Engineer: The target is a BON domain-containing protein from Streptomyces: MNADESEYRIARFRDRLAREDVAELGVRVEARGETVLLTGTLPTADRRDEILRLADTELAGIPIRADLLIACADPPERSEDLS
The starting binder is an antibody Fv: VH: QVQLQESGPGLVKPSETLSLTCTVSGGSISASLLRWGWIRQPPGKGLEWIGSIHDTGITNYNPSLKSRVTISVDTSKNQFSLKMNSMTAADTAVYYCARLTPLVIGNIVYLGGKPFDYWGQGTLVTVSS VL: QSALTQPPSVSGAPGQRVAISCTGSSANIGAGMPVHWYQQLPRTAPKLLIYGNDKRPSGVPDRFSGSQSGTSASLVITGLQPEDEADYFCQSYDVSTRSIVFGTGTKVTVL

Computed backbone of the complex, before any changes:
């Protein structure tokens, strides 16, 4: 698939992330040659999985590499203090 | 314990349409980030990818076969299917269904370049008059 | 469509080391697409043997190893055993055709 079609699909995917029903602005979407790189930090694993599912469908056929980290909640010493 | 099983006729006449179904058991066809594929192997020869489908119906096809191939999914029956038009003797092969799974290496998830982790046993399709 | 190139056959005596090359291009292995390997015993379906260049699924012995460099990959079998006699296929993804591509296949013969 040519670069123009990939750029269009990437732009649509960015717009999809910004829509109210998704509202994910913390994920960067970058074209790297014929591959799409997703980067960012998300609050939960469930949220990451939602973004991955959306990418897998919206960018089908385009190779995706996702480096999406899960933000830590509280520091462990605070959690241990409550036990 | 995911299992895949091909079913369909083993004999097809030249110019007719092959129709195969893959039934998935021990797991859901709608599970996230999976894809479902068809692969064939002519007797004594190598593997050729035919196409893949997502449970939402999105397909990806081998460009050399795309004009005569349709893959579909029926999530209510936990099945996906292959139709291939205009069969010739060159299409005689063992046909496999298989599952594509996401690849995780360290913290990176790769959604392109998925491996096939479960395969059906295969069904021989012979094209003969 | 385009295939990854493998030698048609390799052979070794029991206990020896054999290596199988898988040569691709800048559009697949050279584009950073991972390489997977399948073992196909006679009259059986292929089985995932190595994934992600060098990872082994549960149940695959550590005498099987994979590597990738440049536009090529390699499967190495050490301590060759009679049950390793099979066909071996590599697989990757071609970004230019957006297609899954398999290698041409290698028959391993145990002497």
């Amino acid at each position: 698939m040519n670069a123009d079609e990939s750029e269009y699909r990437i732009a649509r995917f960015r717009d999809r992330l910004a829509r109210e029903d998704v509202a994910e602005l913390g994920v960067r979407v970058e074209a790297r040659g014929e591959t799409v790189l997703l980067t960012g930090t998300l609050p939960t694993a469930d949220r990451r999985d939602e973004i991955l599912r959306l990418a897998d469908t919206e960018l089908a056929g385009i190779p995706i590499r996702a480096d999406l980290l899960i933000a830590c909640a509280d520091p462990p010493e605070r959690s241990e203090d409550l036990s | 314990q995911v299992q895949l099983q091909e079913s369909g006729p083993g004999l097809v006449k030249p110019s007719e349409t092959l129709s195969l179904t893959c039934t998935v058991s021990g797991g859901s066809i709608s599970a996230s980030l999976l894809r479902w594929g068809w692969i064939r192997q002519p007797p004594g020869k190598g593997l050729e990818w035919i196409g893949s489908i997502h449970d939402t119906g999105i397909t990806n096809y081998n460009p050399s076969l795309k004009s005569r191939v349709t893959i579909s999914v029926d999530t209510s029956k936990n099945q996906f299917s292959l139709k291939m038009n205009s069969m010739t003797a060159a299409d005689t092969a063992v046909y496999y269904c298989a599952r594509l799974t996401p690849l995780v290496i360290g913290n990176i998830v790769y959604l392109g370049g998925k491996p096939f982790d479960y395969w059906g046993q295969g069904t021989l399709v012979t094209v003969s008059s | 469509q385009s295939a990854l190139t493998q030698p048609p056959s390799v052979s070794g005596a029991p206990g020896q080391r054999v290596a199988i090359s898988c040569t691709g291009s800048s559009a697949n292995i050279g584009a950073g697409m991972p390489v997977h390997w399948y073992q196909q015993l006679p009259r059986t379906a292929p089985k995932l043997l190595i994934y992600g260049n060098d990872k082994r699924p549960s149940g695959v012995p550590d005498r099987f190893s994979g590597s990738q460099s440049g536009t090529s990959a390699s499967l190495v079998i050490t301590g060759l055993q009679p049950e390793d006699e099979a066909d071996y296929f590599c697989q990757s993804y071609d970004v230019s055709t957006r297609s899954i591509v398999f290698g041409t296949g290698t028959k391993v013969t145990v002497l």
Where do they meet?

Analyst: Every structure and binding outcome here is a computational prediction, not a measurement. H: and L: mark the antibody's heavy and light chains, each numbered sequentially; unprefixed residues are the target's.

H:Leu33 rests on a helix bearing Leu52, Arg53 and Asp56, while H:Arg35 and H:Lys114 form salt bridges with Asp56. In CDR-H3, H:Val109 and H:Leu111 make backbone hydrogen bonds to the strand residues Ala66 and Ile64. The light chain covers the Gly61–Pro63 loop, with L:Arg98 reaching Glu5 and Ser6.

Engineer: What happens with H:Leu33Glu/H:Ile58His?

Analyst: It scores far below the start, with no reliable pose. H:Leu33 lay against the helix and H:Ile58 against Thr57. A glutamate beside Leu52 and Asp56 may trade hydrophobic contact for repulsion, though either edit could be responsible.

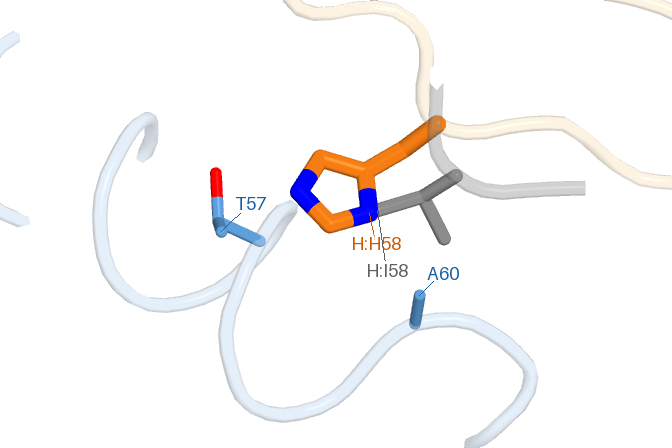
H:Ile58His near Thr57 and Ala60, with old side chains gray, new ones orange and target residues blue. Only one of the repeated predictions is pictured each time, with dashes for its possible hydrogen bonds; the discussion ignores those that don't recur across predictions.

Engineer: And H:Ser32Tyr/H:Leu33Gln?

Analyst: This also falls far below the start, and its placement is uncertain. H:Ser32 touched Arg53, where tyrosine needs more room. Both candidates put a polar residue at H:33, suggesting that Leu52 favors a hydrophobic neighbor.

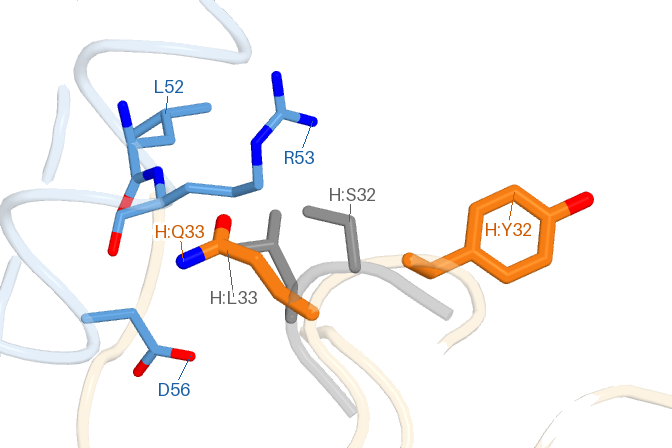
H:Ser32Tyr/H:Leu33Gln laid onto the earlier pose, beside Leu52, Arg53 and Asp56.

Engineer: How does H:Val109Ile/L:Tyr93Glu/L:Val95Gly fare?

Analyst: It is predicted to bind more weakly than the start. H:Ile109 keeps the backbone bond to Ala66, but both light-chain positions give up Pro63, and L:93 loses its hydrogen bond to Gly61. The pose shifts and L:Arg98 leaves Glu5 and Ser6. Uncovering the proline probably loosens this side.

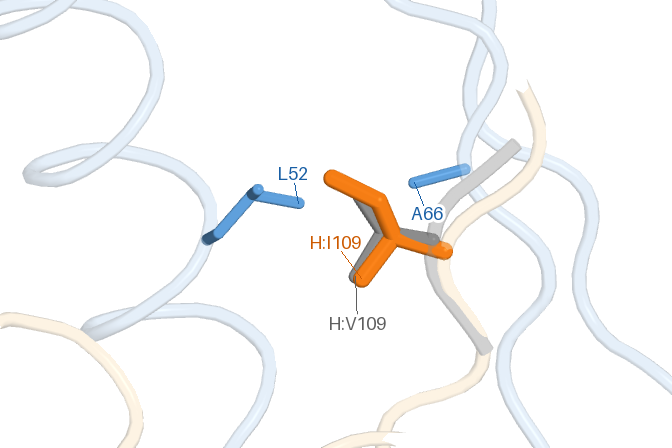
H:Val109Ile with Leu52 and Ala66.

Engineer: What about H:Arg35Lys/H:Ile58Val/H:Val109Lys?

Analyst: It scores below the start. H:Lys35 keeps the Asp56 salt bridge but loses arginine's additional bond to that residue's backbone. H:Val58 still meets Thr57. H:Lys109 gains Asp49 and Leu52 but sits near the positive Arg48, which may offset its new salt bridge.

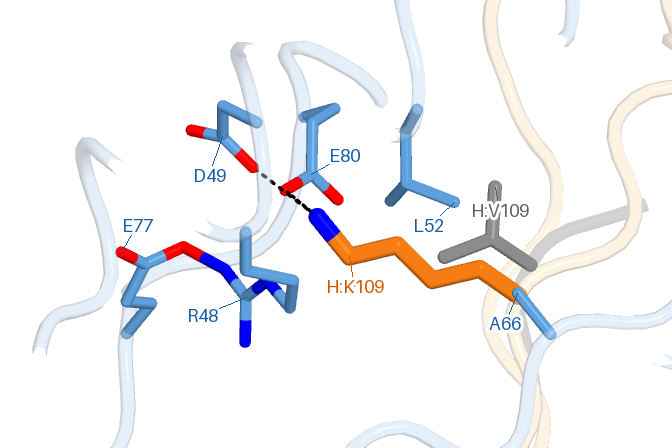
H:Val109Lys among Arg48, Asp49, Leu52 and Ala66.

Engineer: Next is H:Ile58Thr/H:Asn107Gln/H:Val109Ile.

Analyst: This is predicted to bind more tightly than the start and becomes the working design. H:Asn107 only grazed the strand; the longer glutamine hydrogen-bonds to Asp67 and lies against Leu69. H:Ile109 adds contact with Arg48 and Leu52, while H:Thr58 merely brushes Thr57. The extra reach in CDR-H3 plausibly helps, though no edit is isolated.

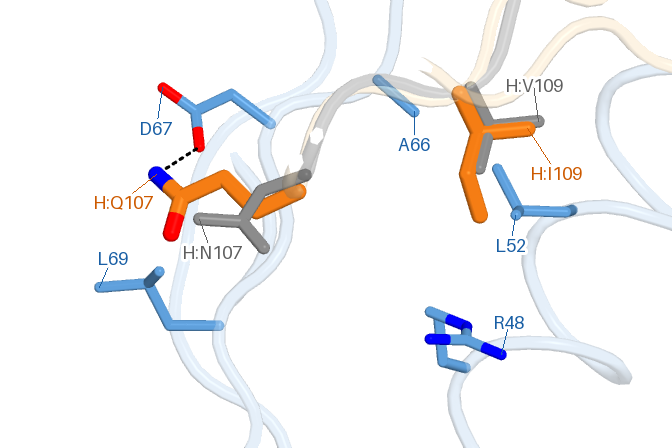
H:Asn107Gln and H:Val109Ile with Arg48, Leu52, Ala66, Asp67 and Leu69.

Engineer: On that design, what does H:Leu33Lys/H:Ile108Leu/L:Arg98Tyr do?

Analyst: It scores far below the working design and yields no dependable pose. H:Lys33 would bring positive charge toward Arg53, H:Leu108 reshapes a side chain resting on Arg65 and Asp67, and L:Tyr98 cannot form a salt bridge with Glu5. Any of these could contribute.

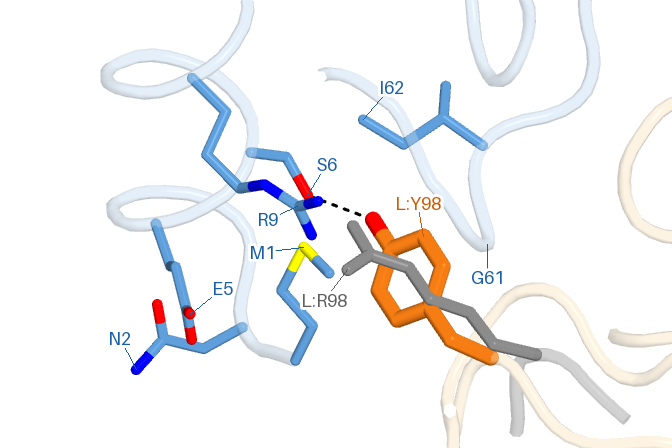
L:Arg98Tyr near Glu5, Ser6, Arg9, Gly61 and Ile62.

Engineer: And H:Leu111Tyr/L:Arg98Val?

Analyst: Predicted binding is much weaker, again without a trustworthy pose. H:Leu111 fitted between helix and strand, against Leu52, Asp56 and Ile64, where tyrosine may be too large. Valine at L:98 has neither arginine's reach nor its charge.

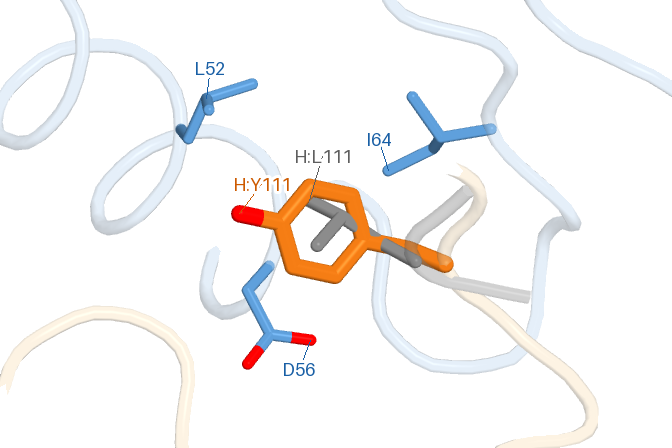
H:Leu111Tyr with Leu52, Asp56 and Ile64.

Engineer: What comes of H:Thr56Leu/H:Asn60Leu?

Analyst: It scores above the working design, so both edits stay. Two polar CDR-H2 residues that scarcely reached the target become leucines that do: H:Leu56 lies on Arg53, and H:Leu60 on Ala60 and Gly61. H:His54 also trades Arg53 for contact with Asp56 and a hydrogen bond to Thr57. Leucine likely suits the small loop residues and the hydrocarbon stem of Arg53.

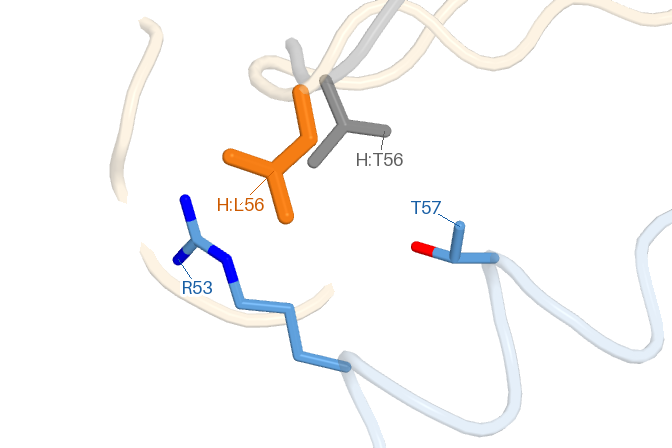
H:Thr56Leu beside Arg53 and Thr57.

Engineer: Then H:Gly113Pro/H:Lys114Arg/L:Tyr93Leu?

Analyst: The prediction is tighter binding, and all three edits join the working design. H:Arg114 keeps the Asp56 salt bridge, L:Leu93 keeps Pro63 but drops the bond to Gly61, and H:Tyr110 gains a hydrogen bond to Arg65. These contacts hardly explain the gain. H:Pro113, like the glycine, has no lasting target contact, but it might stiffen CDR-H3.

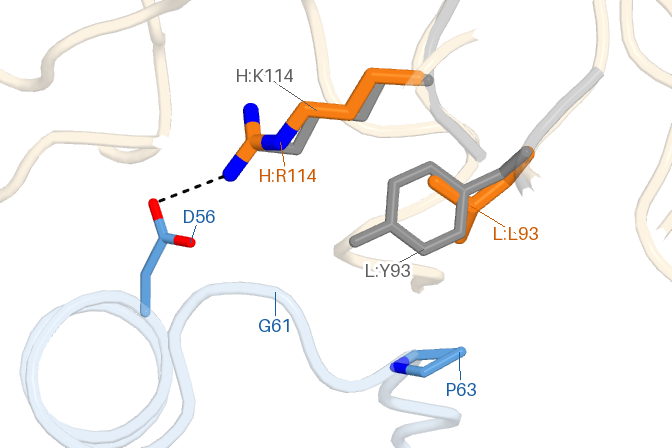
L:Tyr93Leu and H:Lys114Arg with Asp56, Gly61 and Pro63.

Engineer: How about H:Arg35Trp/H:Asp55Met/H:Tyr110Glu?

Analyst: This candidate scores below the working design. H:Trp35 touches Ala60 and hydrogen-bonds to Asp56 but cannot pair with its charge, and H:Met55 gives up a salt bridge with Arg53. H:Glu110 forms one with Arg65, apparently too little to repay those losses on the helix.

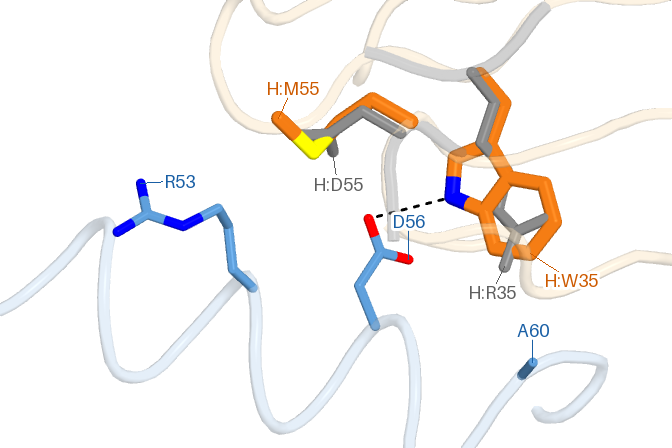
H:Arg35Trp and H:Asp55Met with Arg53, Asp56 and Ala60.

Engineer: What does H:Ser32Glu/H:Ile109Tyr/L:Arg98Leu give?

Analyst: It is predicted to bind more weakly. H:Tyr109 keeps isoleucine's contacts and adds a hydrogen bond to Arg48. However, H:Glu32 puts negative charge near Asp49, which serine only skimmed, and L:Leu98 retains Gly61 and Ile62 but loses Glu5 and Ser6. Those electrostatic costs may dominate.

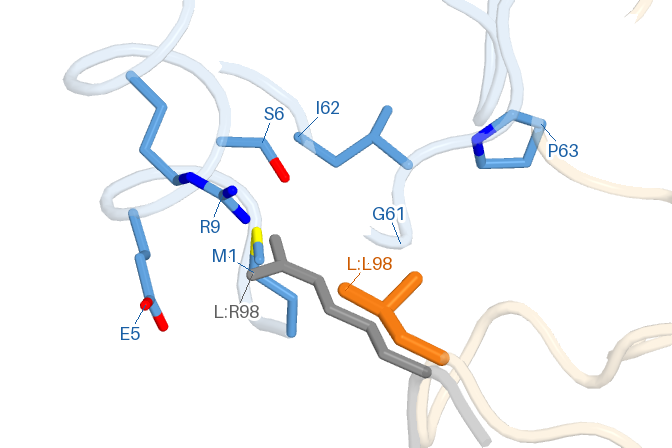
L:Arg98Leu with Met1, Glu5, Ser6, Gly61 and Ile62.

Engineer: And H:His54Phe/L:Arg98Lys?

Analyst: It lands far below the working design. H:Phe54 still contacts Asp56 but cannot hydrogen-bond to Thr57. L:Lys98 preserves the Glu5 salt bridge yet loses Ser6 and Ile62, and H:Arg35 loses its bond to the Asp56 backbone. Similar shape or charge seems insufficient when particular hydrogen bonds go missing.

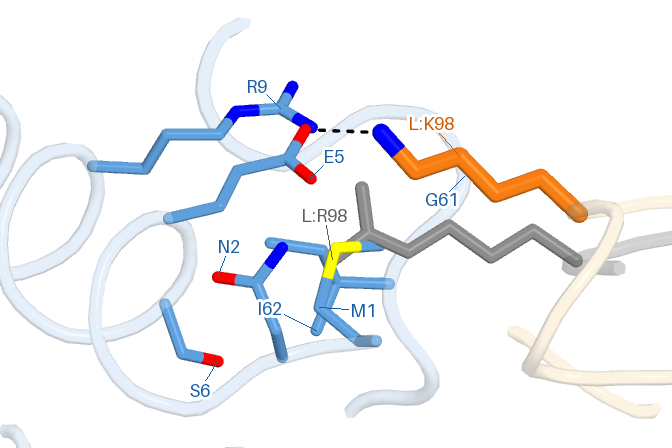
L:Arg98Lys near Met1, Glu5, Ser6, Arg9 and Gly61.

Engineer: What about H:Tyr110Gln/L:Ser96Tyr/L:Arg98Ile?

Analyst: The model predicts much weaker binding. H:Gln110 lets go of Arg65, and L:Ile98 exchanges all of arginine's contacts for Ala60. L:Tyr96 holds Met1, which serine barely reached, but the pose shifts and H:Leu33 leaves Leu52. Losing both anchors probably lets the antibody slide.

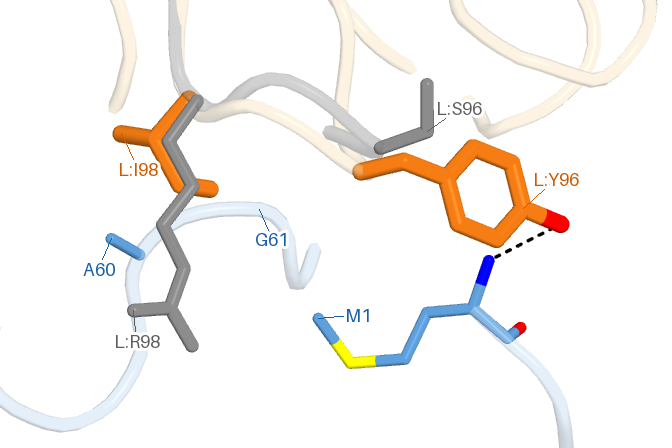
L:Ser96Tyr and L:Arg98Ile with Met1, Ala60 and Gly61, the old binder laid onto the new pose.

Engineer: How does H:Asp55Pro/H:Thr58Asn/H:Leu111Ser do?

Analyst: Its score is far below the working design's, and no convincing pose emerges. Proline removes the charge that paired with Arg53, asparagine replaces a threonine now resting on Thr57, and serine is presumably too small and polar to fill leucine's place between Leu52 and Ile64.

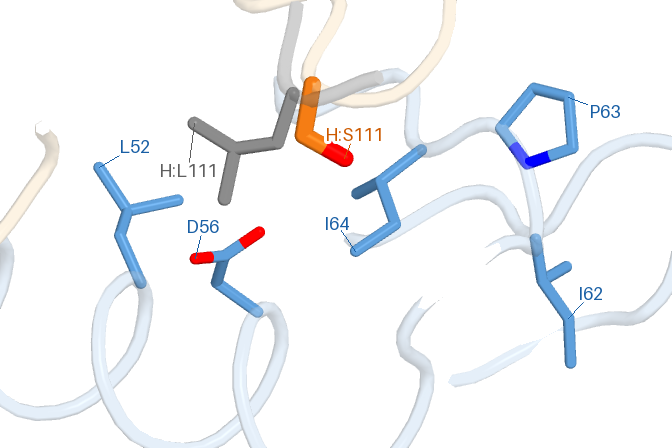
H:Leu111Ser near Leu52, Asp56 and Ile64.

Engineer: And H:Arg35His/H:Gln107Ser/L:Arg98Tyr?

Analyst: Weaker binding is predicted. H:His35 hydrogen-bonds to Asp56 without arginine's salt bridge, and the short H:Ser107 loses the Asp67 bond and the Leu69 contact. L:Tyr98 spreads over Met1 and the Gly61–Pro63 loop but gives up Glu5 and Ser6. That extra coverage apparently cannot replace the polar contacts.

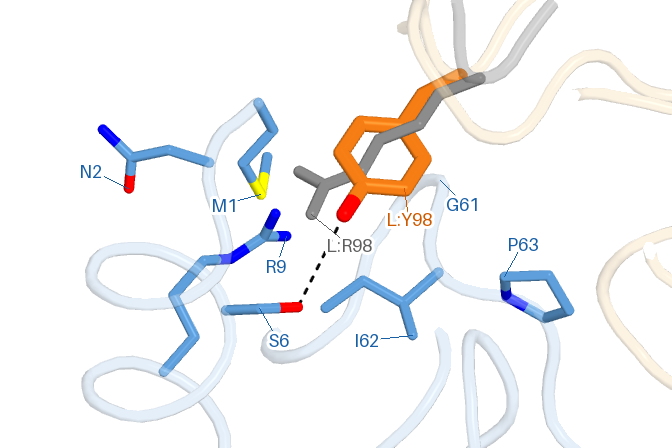
L:Arg98Tyr with Met1, Ser6, Gly61, Ile62 and Pro63.

Engineer: What happens with H:Ser32Tyr/H:His54Lys?

Analyst: It scores below the working design. H:Tyr32 gains contact with Asp49 and Arg78, but H:Lys54 loses histidine's hold on Asp56 and Thr57 and approaches the positive Arg53. H:Leu56 also leaves Arg53. Repulsion there is a plausible cause.

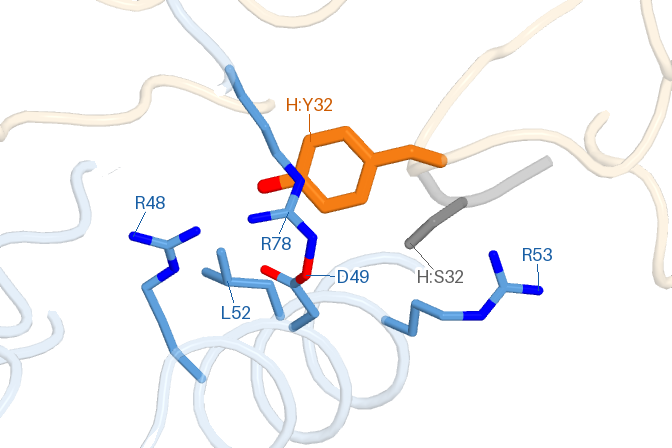
H:Ser32Tyr among Asp49, Arg53 and Arg78.

Engineer: Which design is best overall?

Analyst: The one carrying H:Thr56Leu/H:Ile58Thr/H:Asn60Leu/H:Asn107Gln/H:Val109Ile/H:Gly113Pro/H:Lys114Arg/L:Tyr93Leu. It scores far above the start, with a confidently predicted interface.
Its sequence is: VH: QVQLQESGPGLVKPSETLSLTCTVSGGSISASLLRWGWIRQPPGKGLEWIGSIHDLGTTLYNPSLKSRVTISVDTSKNQFSLKMNSMTAADTAVYYCARLTPLVIGQIIYLGPRPFDYWGQGTLVTVSS VL: QSALTQPPSVSGAPGQRVAISCTGSSANIGAGMPVHWYQQLPRTAPKLLIYGNDKRPSGVPDRFSGSQSGTSASLVITGLQPEDEADYFCQSLDVSTRSIVFGTGTKVTVL

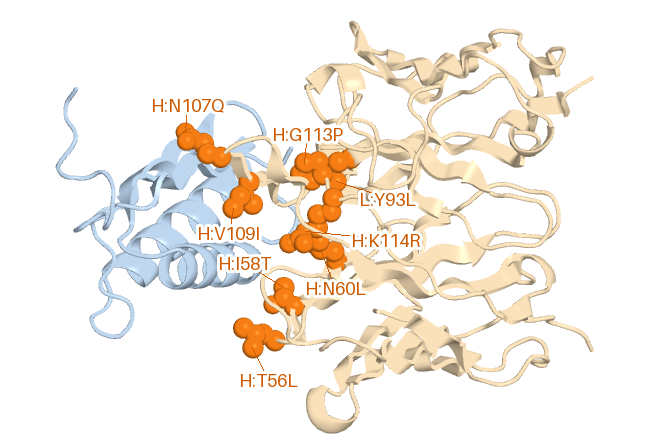
The final complex, with the target pale blue, the binder pale orange and side chains that differ from the start as orange spheres.

Engineer: So what does this target want from a binder?

Analyst: Since edits always came in groups, the preferences are inferred. On the helix, the predictions favor arginines at H:35 and H:114 for Asp56, aspartate at H:55 for Arg53, and histidine at H:54 to hydrogen-bond with Thr57. Around these go leucines: H:33 on Leu52, H:56 on Arg53 and H:60 on Ala60.

Along the strand, they favor backbone pairing from H:109 and H:111, with isoleucine and leucine side chains covering Leu52. Glutamine at H:107 reaches Asp67, and tyrosine at H:110 holds Arg65. In the light chain, they favor hydrophobic cover for Pro63 and arginine at L:98, which engages both Glu5 and Ser6 despite nearby Arg9.

They disfavor polar or charged residues at H:33, much larger or smaller ones at H:111, and like charges beside Arg48, Asp49 or Arg53. Every candidate replacing H:Arg35 or L:Arg98 scores lower, even with lysine.